Point changes in a nanobody against Domibacillus UDP-N-acetylglucosamine kinase

Target, UDP-N-acetylglucosamine kinase from Domibacillus: MDINGLTALFSKKEQHTYLVAIDGGGGAGKSTLARALQQSLSSGAVIVHADDFYALSSRRSSEIGGGWDLKRLEEQVLKPLSQNKPARYERYDWETDQLAEAHDVPAGGFVIVEGCYTMVRPLLPYYHFKIWVESPEELRLERGIERDGEEKRHLWEELWMPAEKVYMREQNPTDSADIVVSGTGGDDLTILSARN

Starting nanobody, numbered sequentially along the chain: EVQLVESGGGLVQAGGSLRLSCAASGRSFSSYDMGWFRQAPGKERTFVARIMWNDGSTYYADSVKGRFTISRDNAKNTVYLQMNSLKPEDTAIYYCAADAGYGSKPGGSYWGQGTQVTVSS

This is the structural model for those sequences.
């Protein structure tokens, strides 16, 4: 299946917002898929990155997805768009650990919400289509170390990937996905599973 | 896991200077973005300064830019905040923080117990 085959599964009504989730472990290939989908959609699409929704450092917790401000993602993005209203969200700024400028997302088009933990159970009802990107743990770690450097290996191995395993075990986000795609492929999509 | 202990707080007259230190113990200090935050009475904890793990880039809240300087010494596992031209509105508990997450994923934040800075007029 190619990217056009994937977008053919979307059931968007004209002038109605269509929310697509892309989730997967760190290093799985989520951003690459999001960009490919955006380019393939004839009306264009807006990508909302979960990385804009990290929680302020003082508010992070050890709960599943607790490093992200998932309530802000829900309130500022998912709720208004699911009601076919425009969204306006504040970007989390890593450098200052504060909310920074706002971004507008018009209603009525495709909106791709991409990032880790975007498919936690409370958020699932908002999405019209849900994609899980799967890649082998060894590849995801290799990609993470290439990006972050060897100094961060212990965080990948001992903190980030174990937290993702808890999420996957306890909420089974792959079971909630409409399609599971491999994050190891080139231009052609490798489909690992699909729902009717 | 990282443990952080701040020191160097105290009472200082407006216009004076103070240097805070944050001693870190535990794993891989050099892999963390380090920061200083402050909490004035009755207010939320707010960002003051941050220094990045990878290239040492620094960032400051507008209210302290030009007066405060953050630095780190990875060999000593220590972060510093040099505070010059202090004002009464700088009065707060100052917290050191370690964050694993810049440019990748949040791993949680580690916080010290804070050190009081009081600036008298």
């Amino acid at each position: 299946m190619d990217i056009n085959g994937l977008t053919a599964l979307f059931s968007k009504k004209e002038q109605h917002t269509y929310l697509v989730a892309i989730d997967g472990g760190g290093g799985a290939g989520k951003s690459t898929l999001a960009r490919a989908l955006q380019q393939s959609l004839s009306s264009g699409a807006v990508i909302v990155h979960a990385d804009d929704f990290y929680a302020l450092s003082s508010r992070r917790s050890s709960e599943i997805g607790g490093g992200w401000d998932l309530k802000r993602l829900e309130e500022q993005v998912l709720k208004p768009l699911s009601q076919n209203k425009p969204a306006r969200y504040e970007r989390y700024d890593w450098e200052t650990d504060q909310l920074a400028e706002a971004h507008d997302v018009p209603a009525g088009g495709f909106v791709i919400v991409e990032g880790c933990y975007t498919m936690v159970r409370p958020l699932l009802p908002y999405y019209h289509f849900k994609i899980w990107v799967e890649s082998p743990e060894e590849l995801r770690l290799e990609r993470g170390i290439e990006r972050d450097g060897e100094e961060k290996r212990h965080l990948w191995e001992e903190l980030w990937m174990p937290a993702e395993k808890v999420y996957m075990r306890e909420q089974n986000p792959t079971d909630s996905a409409d399609i599971v795609v491999s994050g190891t492929g080139g231009d052609d999509l490798t489909i690992l599973s699909a729902r009717n | 896991e990282v443990q952080l202990v701040e020191s160097g707080g105290g009472l200082v007259q407006a216009g004076g200077s103070l240097r805070l230190s944050c001693a870190a113990s535990g794993r891989s200090f050099s892999s963390y973005d380090m920061g200083w935050f402050r909490q004035a009475p009755g207010k939320e904890r707010t960002f003051v300064a941050r220094i990045m793990w990878n290239d040492g880039s620094t960032y400051y809240a507008d209210s302290v830019k030009g007066r405060f300087t953050i630095s780190r010494d990875n060999a000593k596992n220590t972060v510093y905040l040099q505070m010059n031209s202090l004002k009464p509105e700088d009065t707060a508990i100052y917290y050191c923080a370690a964050d694993a997450g810049y440019g990748s994923k949040p791993g949680g934040s580690y916080w010290g117990q804070g050190t009081q800075v009081t600036v008298s007029s």

All structures and changes in binding described here are predicted, not measured.

1. The first mutant is G103R+K105R+S109V, all in CDR3. G103 only grazes the target's R147 and D148, and S109 grazes its S57 and R60. K105 lies against target W68, W156 and W160 and forms a salt bridge with E164. In predicted binding, the result is a gain over the starting design, so this mutant becomes the reference. R103 rests on target W94, forms a salt bridge with E95 and hydrogen-bonds through its backbone to Y54. R105 keeps the E164 bridge and adds its own backbone bond to Y54, while V109 settles against S57. Arginine plausibly suits both sites because it can lie along a tryptophan and still reach a carboxylate, though this mutant cannot separate the three changes.

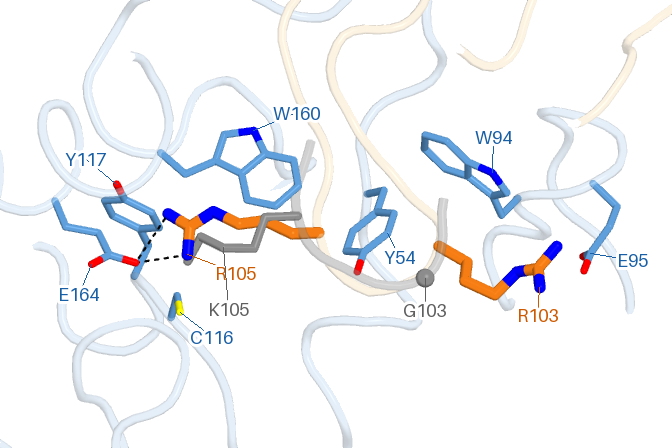
K105R and G103R among target Y54, W94, E95, W160 and E164, with old side chains in gray, new ones in orange and target residues in blue. Only one of the repeated predictions is pictured each time, with dashes for its possible hydrogen bonds; some don't hold up in repeat predictions, and the text doesn't count them.

2. Next is S104F in CDR3, where the serine sits against target R147 and hydrogen-bonds to D148. Against the reference, this mutant loses heavily on predicted affinity. F104 keeps the R147 contact and a backbone bond to target Y54, but it has no hydroxyl to offer D148. The likely cost is trading that bond for a bulky, nonpolar ring beside charged residues.

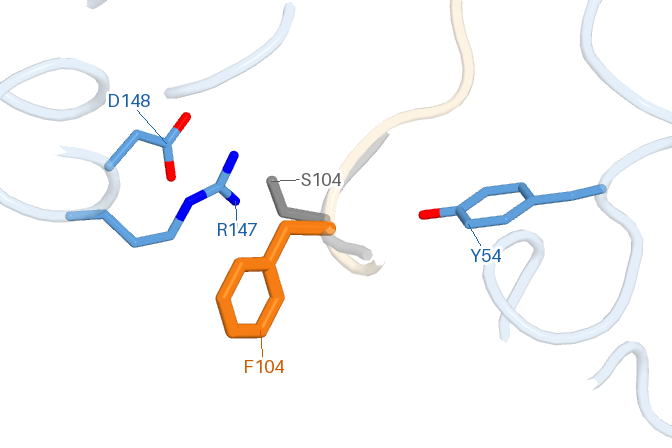
S104F with target Y54, R147 and D148.

3. R103M+P106Q alters two CDR3 residues. R103 engages target W94 and E95, and P106 nestles against target Y54, R60, G67 and W68. What the pair produces is much weaker predicted binding. The mutant cannot be placed on the target with confidence, so there are no new contacts to read. Methionine cannot form the E95 salt bridge and glutamine brings a longer, polar side chain to the proline's site, but either change or both could be responsible.

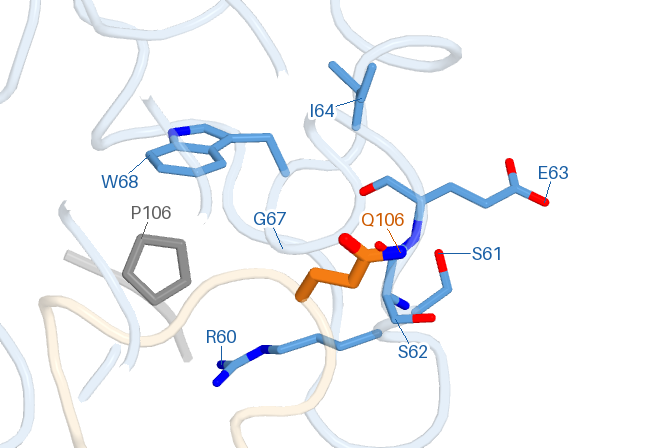
P106Q, overlaid on the earlier design's pose, near target R60, G67 and W68.

4. R103S changes only the arginine that lies on target W94 and pairs with E95. In predicted binding, the result is a large loss relative to the reference. Serine preserves the backbone bond to target Y54 but gives up both side-chain interactions. Because the change stands alone, it is good evidence that the arginine side chain matters, probably through both its reach and its charge.

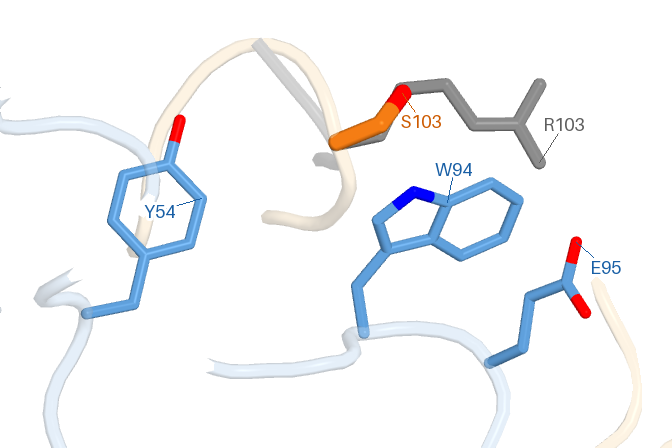
R103S with target Y54, W94 and E95.

5. Y32I+D33N+Y102F spans CDR1 and CDR3. Y32 lightly brushes target H154 and L155, D33 hydrogen-bonds to target W94, and Y102 lies against target D148, K152 and W160. This mutant loses to the reference by a wide margin on predicted affinity. No reliable binding arrangement emerges. It sheds an aromatic ring, a negative charge and a hydroxyl at separate positions, and nothing shows which matters most.

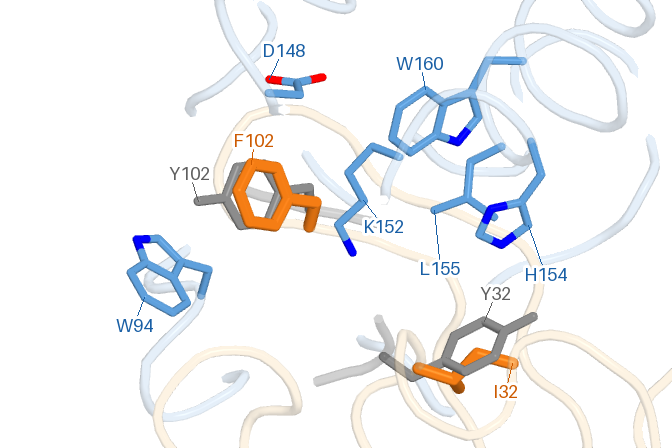
Y102F and Y32I with target W94, D148, K152, H154, L155 and W160.

6. In R50S+G107S, the CDR2 arginine being replaced hydrogen-bonds to target S57 and the backbone of W94, while the CDR3 glycine bonds through its backbone to target R60. The pair is predicted to weaken binding greatly. The model leaves the nanobody's placement uncertain. Serine is probably too short to make the bonds of R50, and a side chain at 107 might disturb the loop, but neither is tested alone.

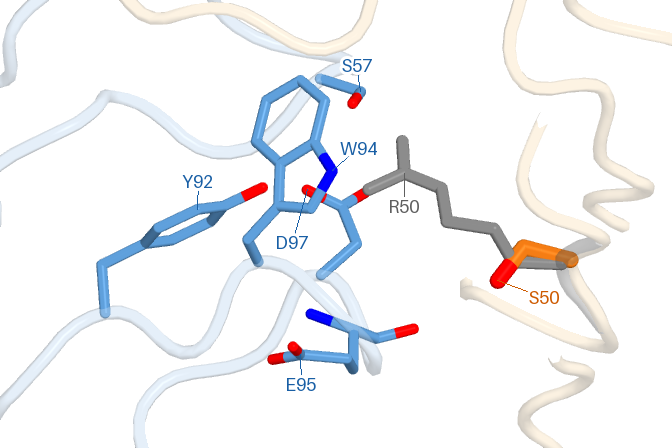
R50S, overlaid on the earlier design's pose, near target S57, Y92, W94, E95 and D97.

7. W53Y+G108Q replaces a CDR2 tryptophan resting on target E151 and K152, along with a CDR3 glycine that has no lasting target contact. For predicted binding, the result is a gain, and both changes enter the reference. Y53 touches the same residues as the tryptophan, and Q108 still makes no consistent contact. A smaller, more polar ring may suit this charged patch, but the contacts do not explain the gain.

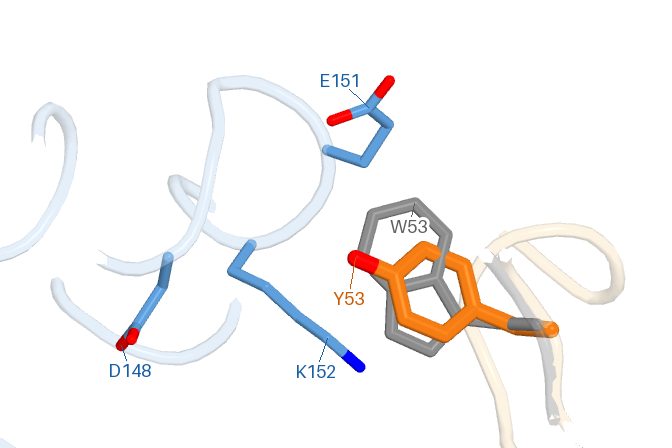
W53Y with target D148, E151 and K152.

8. R103K+R105Q swaps both CDR3 arginines. R103 sits on target W94 and pairs with E95, while R105 lies against target W68 and W160 and pairs with E164. Against the reference, the mutant loses on predicted affinity. K103 reproduces the arginine's contacts, salt bridge included. Q105 still touches both tryptophans, but makes only a neutral hydrogen bond to E164 and drops the backbone bond to Y54. That suggests position 105 as the source of the loss, although a cost from the lysine cannot be excluded.

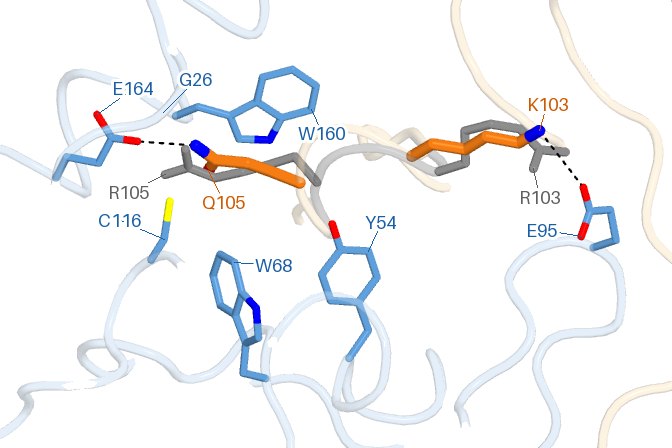
R105Q and R103K with target Y54, W68, E95, W160 and E164.

9. R103I+R105N revisits the same arginines, the partners of target E95 and E164. What it produces is far weaker predicted binding. I103 still touches target W94, N105 still touches W160, and both bond to Y54 through the backbone. Both salt bridges are gone, however, as is the contact between 105 and W68. The drop is steeper than in the previous mutant, which fits the idea that contact with the tryptophans is not enough without length and positive charge.

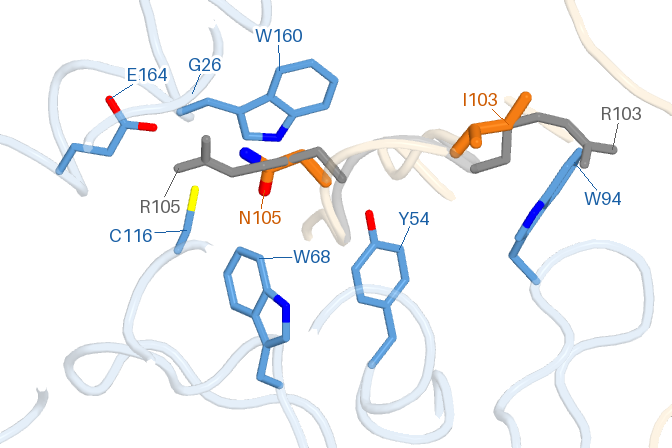
R105N and R103I with target Y54, W68, W94, W160 and E164.

10. Y102S shortens the CDR3 residue that leans on target D148 and K152. In predicted binding, the result is a gain over the reference, and the serine is kept. S102 hydrogen-bonds to D148. Nearby, the nanobody's R103 moves closer against target E95, and its A100 shifts its backbone bond from target W160 to K152 and picks up L155. A small polar residue probably lets the loop seat itself better than a ring does.

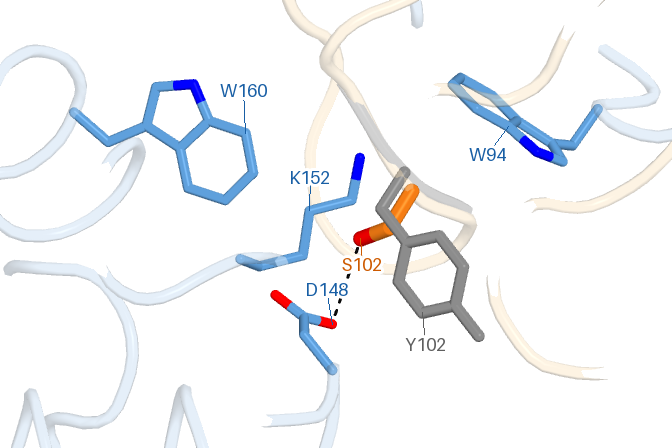
Y102S with target W94, D148, K152 and W160.

11. M52T+D55G falls in CDR2, where M52 rests on target E95 and D55 has no stable target contact. Against the reference, this mutant wins on predicted affinity, and both changes carry forward. T52 only skims target W94, and G55 remains without a steady partner. The differences lie mostly elsewhere: the nanobody's D33 trades its bond to W94 for a salt bridge with target K152, S31 bonds to the backbone of target E151, and Y59 comes to lie on W94. The benefit may therefore be an indirect repositioning, and it cannot be assigned to either change.

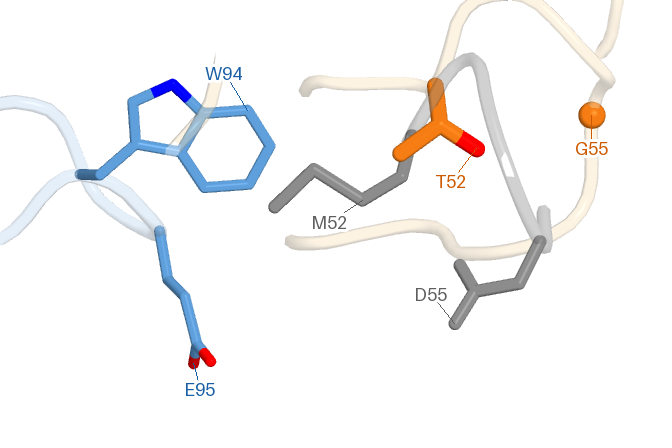
M52T and D55G with target W94 and E95.

12. G101I adds a side chain to a CDR3 glycine whose backbone hydrogen-bonds to target K152. The change is predicted to weaken binding sharply. I101 keeps that bond and gains contact with target Y54 and Y92, which looks attractive locally. But the nanobody loses its D33 bridge to K152, its S31 bond to E151 and the contact of framework F37 with target S57. The branched side chain probably pushes the surrounding interface out of place.

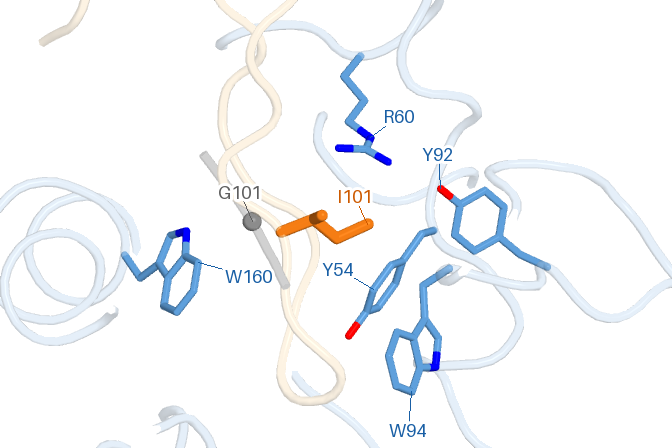
G101I with target Y54, R60, Y92, W94 and W160.

13. S102Y+R105T changes two CDR3 residues. In the current reference, S102 bonds through its backbone to target W94, and R105 lies against target W68 and W160 while pairing with E164. For predicted binding, the result is a large loss. Y102 returns to target D148, K152 and W160 without the W94 bond, and T105 reaches neither W68 nor E164. Both changes may contribute, since serine has already outperformed tyrosine at 102 and every mutant with a neutral residue at 105 has fallen behind.

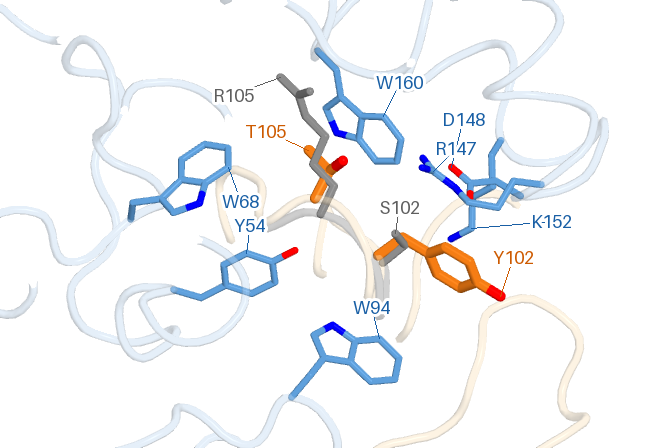
R105T and S102Y with target Y54, W68, W94, D148, K152 and W160.

14. S28T+P106G combines a CDR1 position touching target H154 with the CDR3 proline set against target Y54, G67 and W68. The mutant roughly ties on predicted affinity, and the reference stays. T28 keeps the H154 contact, while G106 only just reaches the proline's neighbors. New contacts elsewhere, including a salt bridge from the nanobody's R50 to target D97, may compensate. Proline thus appears replaceable, so its removal alone is an unlikely explanation for mutant 3.

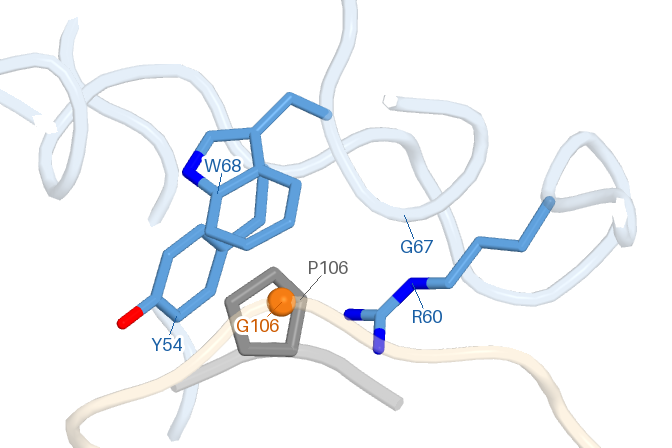
P106G with target Y54, R60, G67 and W68.

15. S30R replaces a CDR1 serine that hydrogen-bonds to target E151. It leaves predicted binding about the same and is not adopted. R30 makes only glancing contact with E151 and forms no salt bridge. An opposite charge nearby apparently adds little unless the side chain is positioned to engage it.

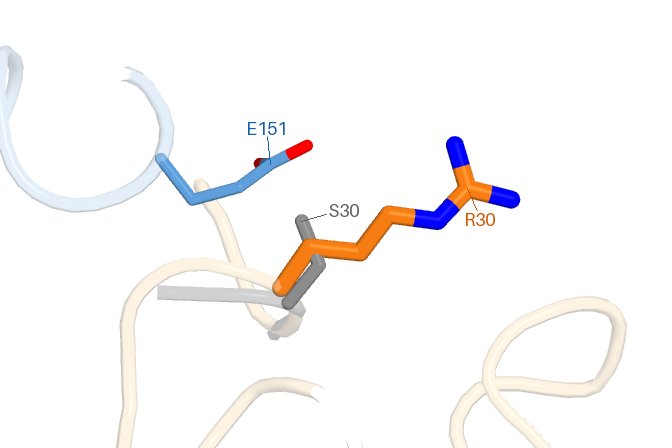
S30R with target E151.

16. R27K alters the CDR1 arginine that forms a salt bridge with target E158. In predicted binding, the result is approximate parity with the reference, which remains unchanged. K27 holds no steady contact with the target. The bridge therefore seems to contribute little, perhaps because it lies at the edge of the interface.

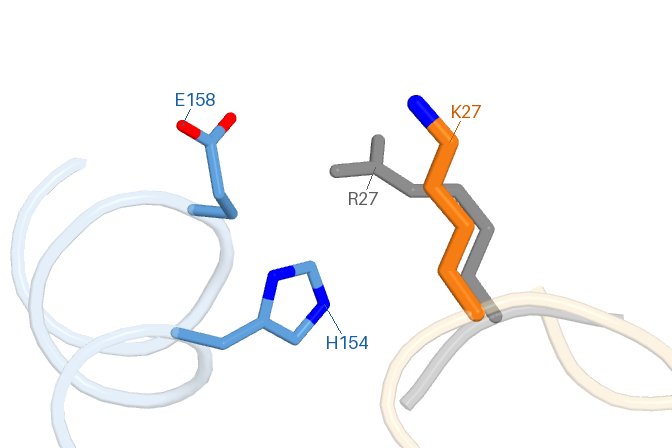
R27K with target H154 and E158.

The best design overall is mutant 11, which carries M52T+W53Y+D55G+Y102S+G103R+K105R+G108Q+S109V. It is predicted to bind far better than the starting nanobody, and its interface is modelled with confidence.

Final sequence: EVQLVESGGGLVQAGGSLRLSCAASGRSFSSYDMGWFRQAPGKERTFVARITYNGGSTYYADSVKGRFTISRDNAKNTVYLQMNSLKPEDTAIYYCAADAGSRSRPGQVYWGQGTQVTVSS

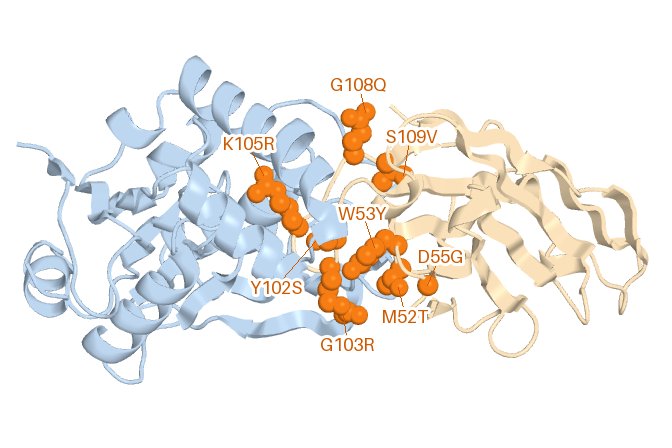
The whole final complex, with the target in pale blue, the nanobody in pale orange and the side chains that differ from the start as orange spheres.

The predictions favor a nanobody whose CDR3 carries long, positively charged side chains at 103 and 105, each lying on a target tryptophan and reaching a glutamate: W94 and E95 for 103, W160 and E164 for 105. Arginine is the best-supported choice at both. Around them the predictions prefer small residues, with glycine at 101, serine at 102, and serine at 104 to bond with target D148.

Outside that stretch, the favored design has Y53 against target E151 and K152, and T52 and G55 as a pair. D33, R50 and G107 are prudent to keep, though each is changed only in combination. Positions 27, 28, 30 and 106 tolerate at least one substitution with no predicted gain. The changes to avoid are neutral residues at 103 or 105 and bulky ones at 101, 102 or 104, even when the extra bulk makes new contacts.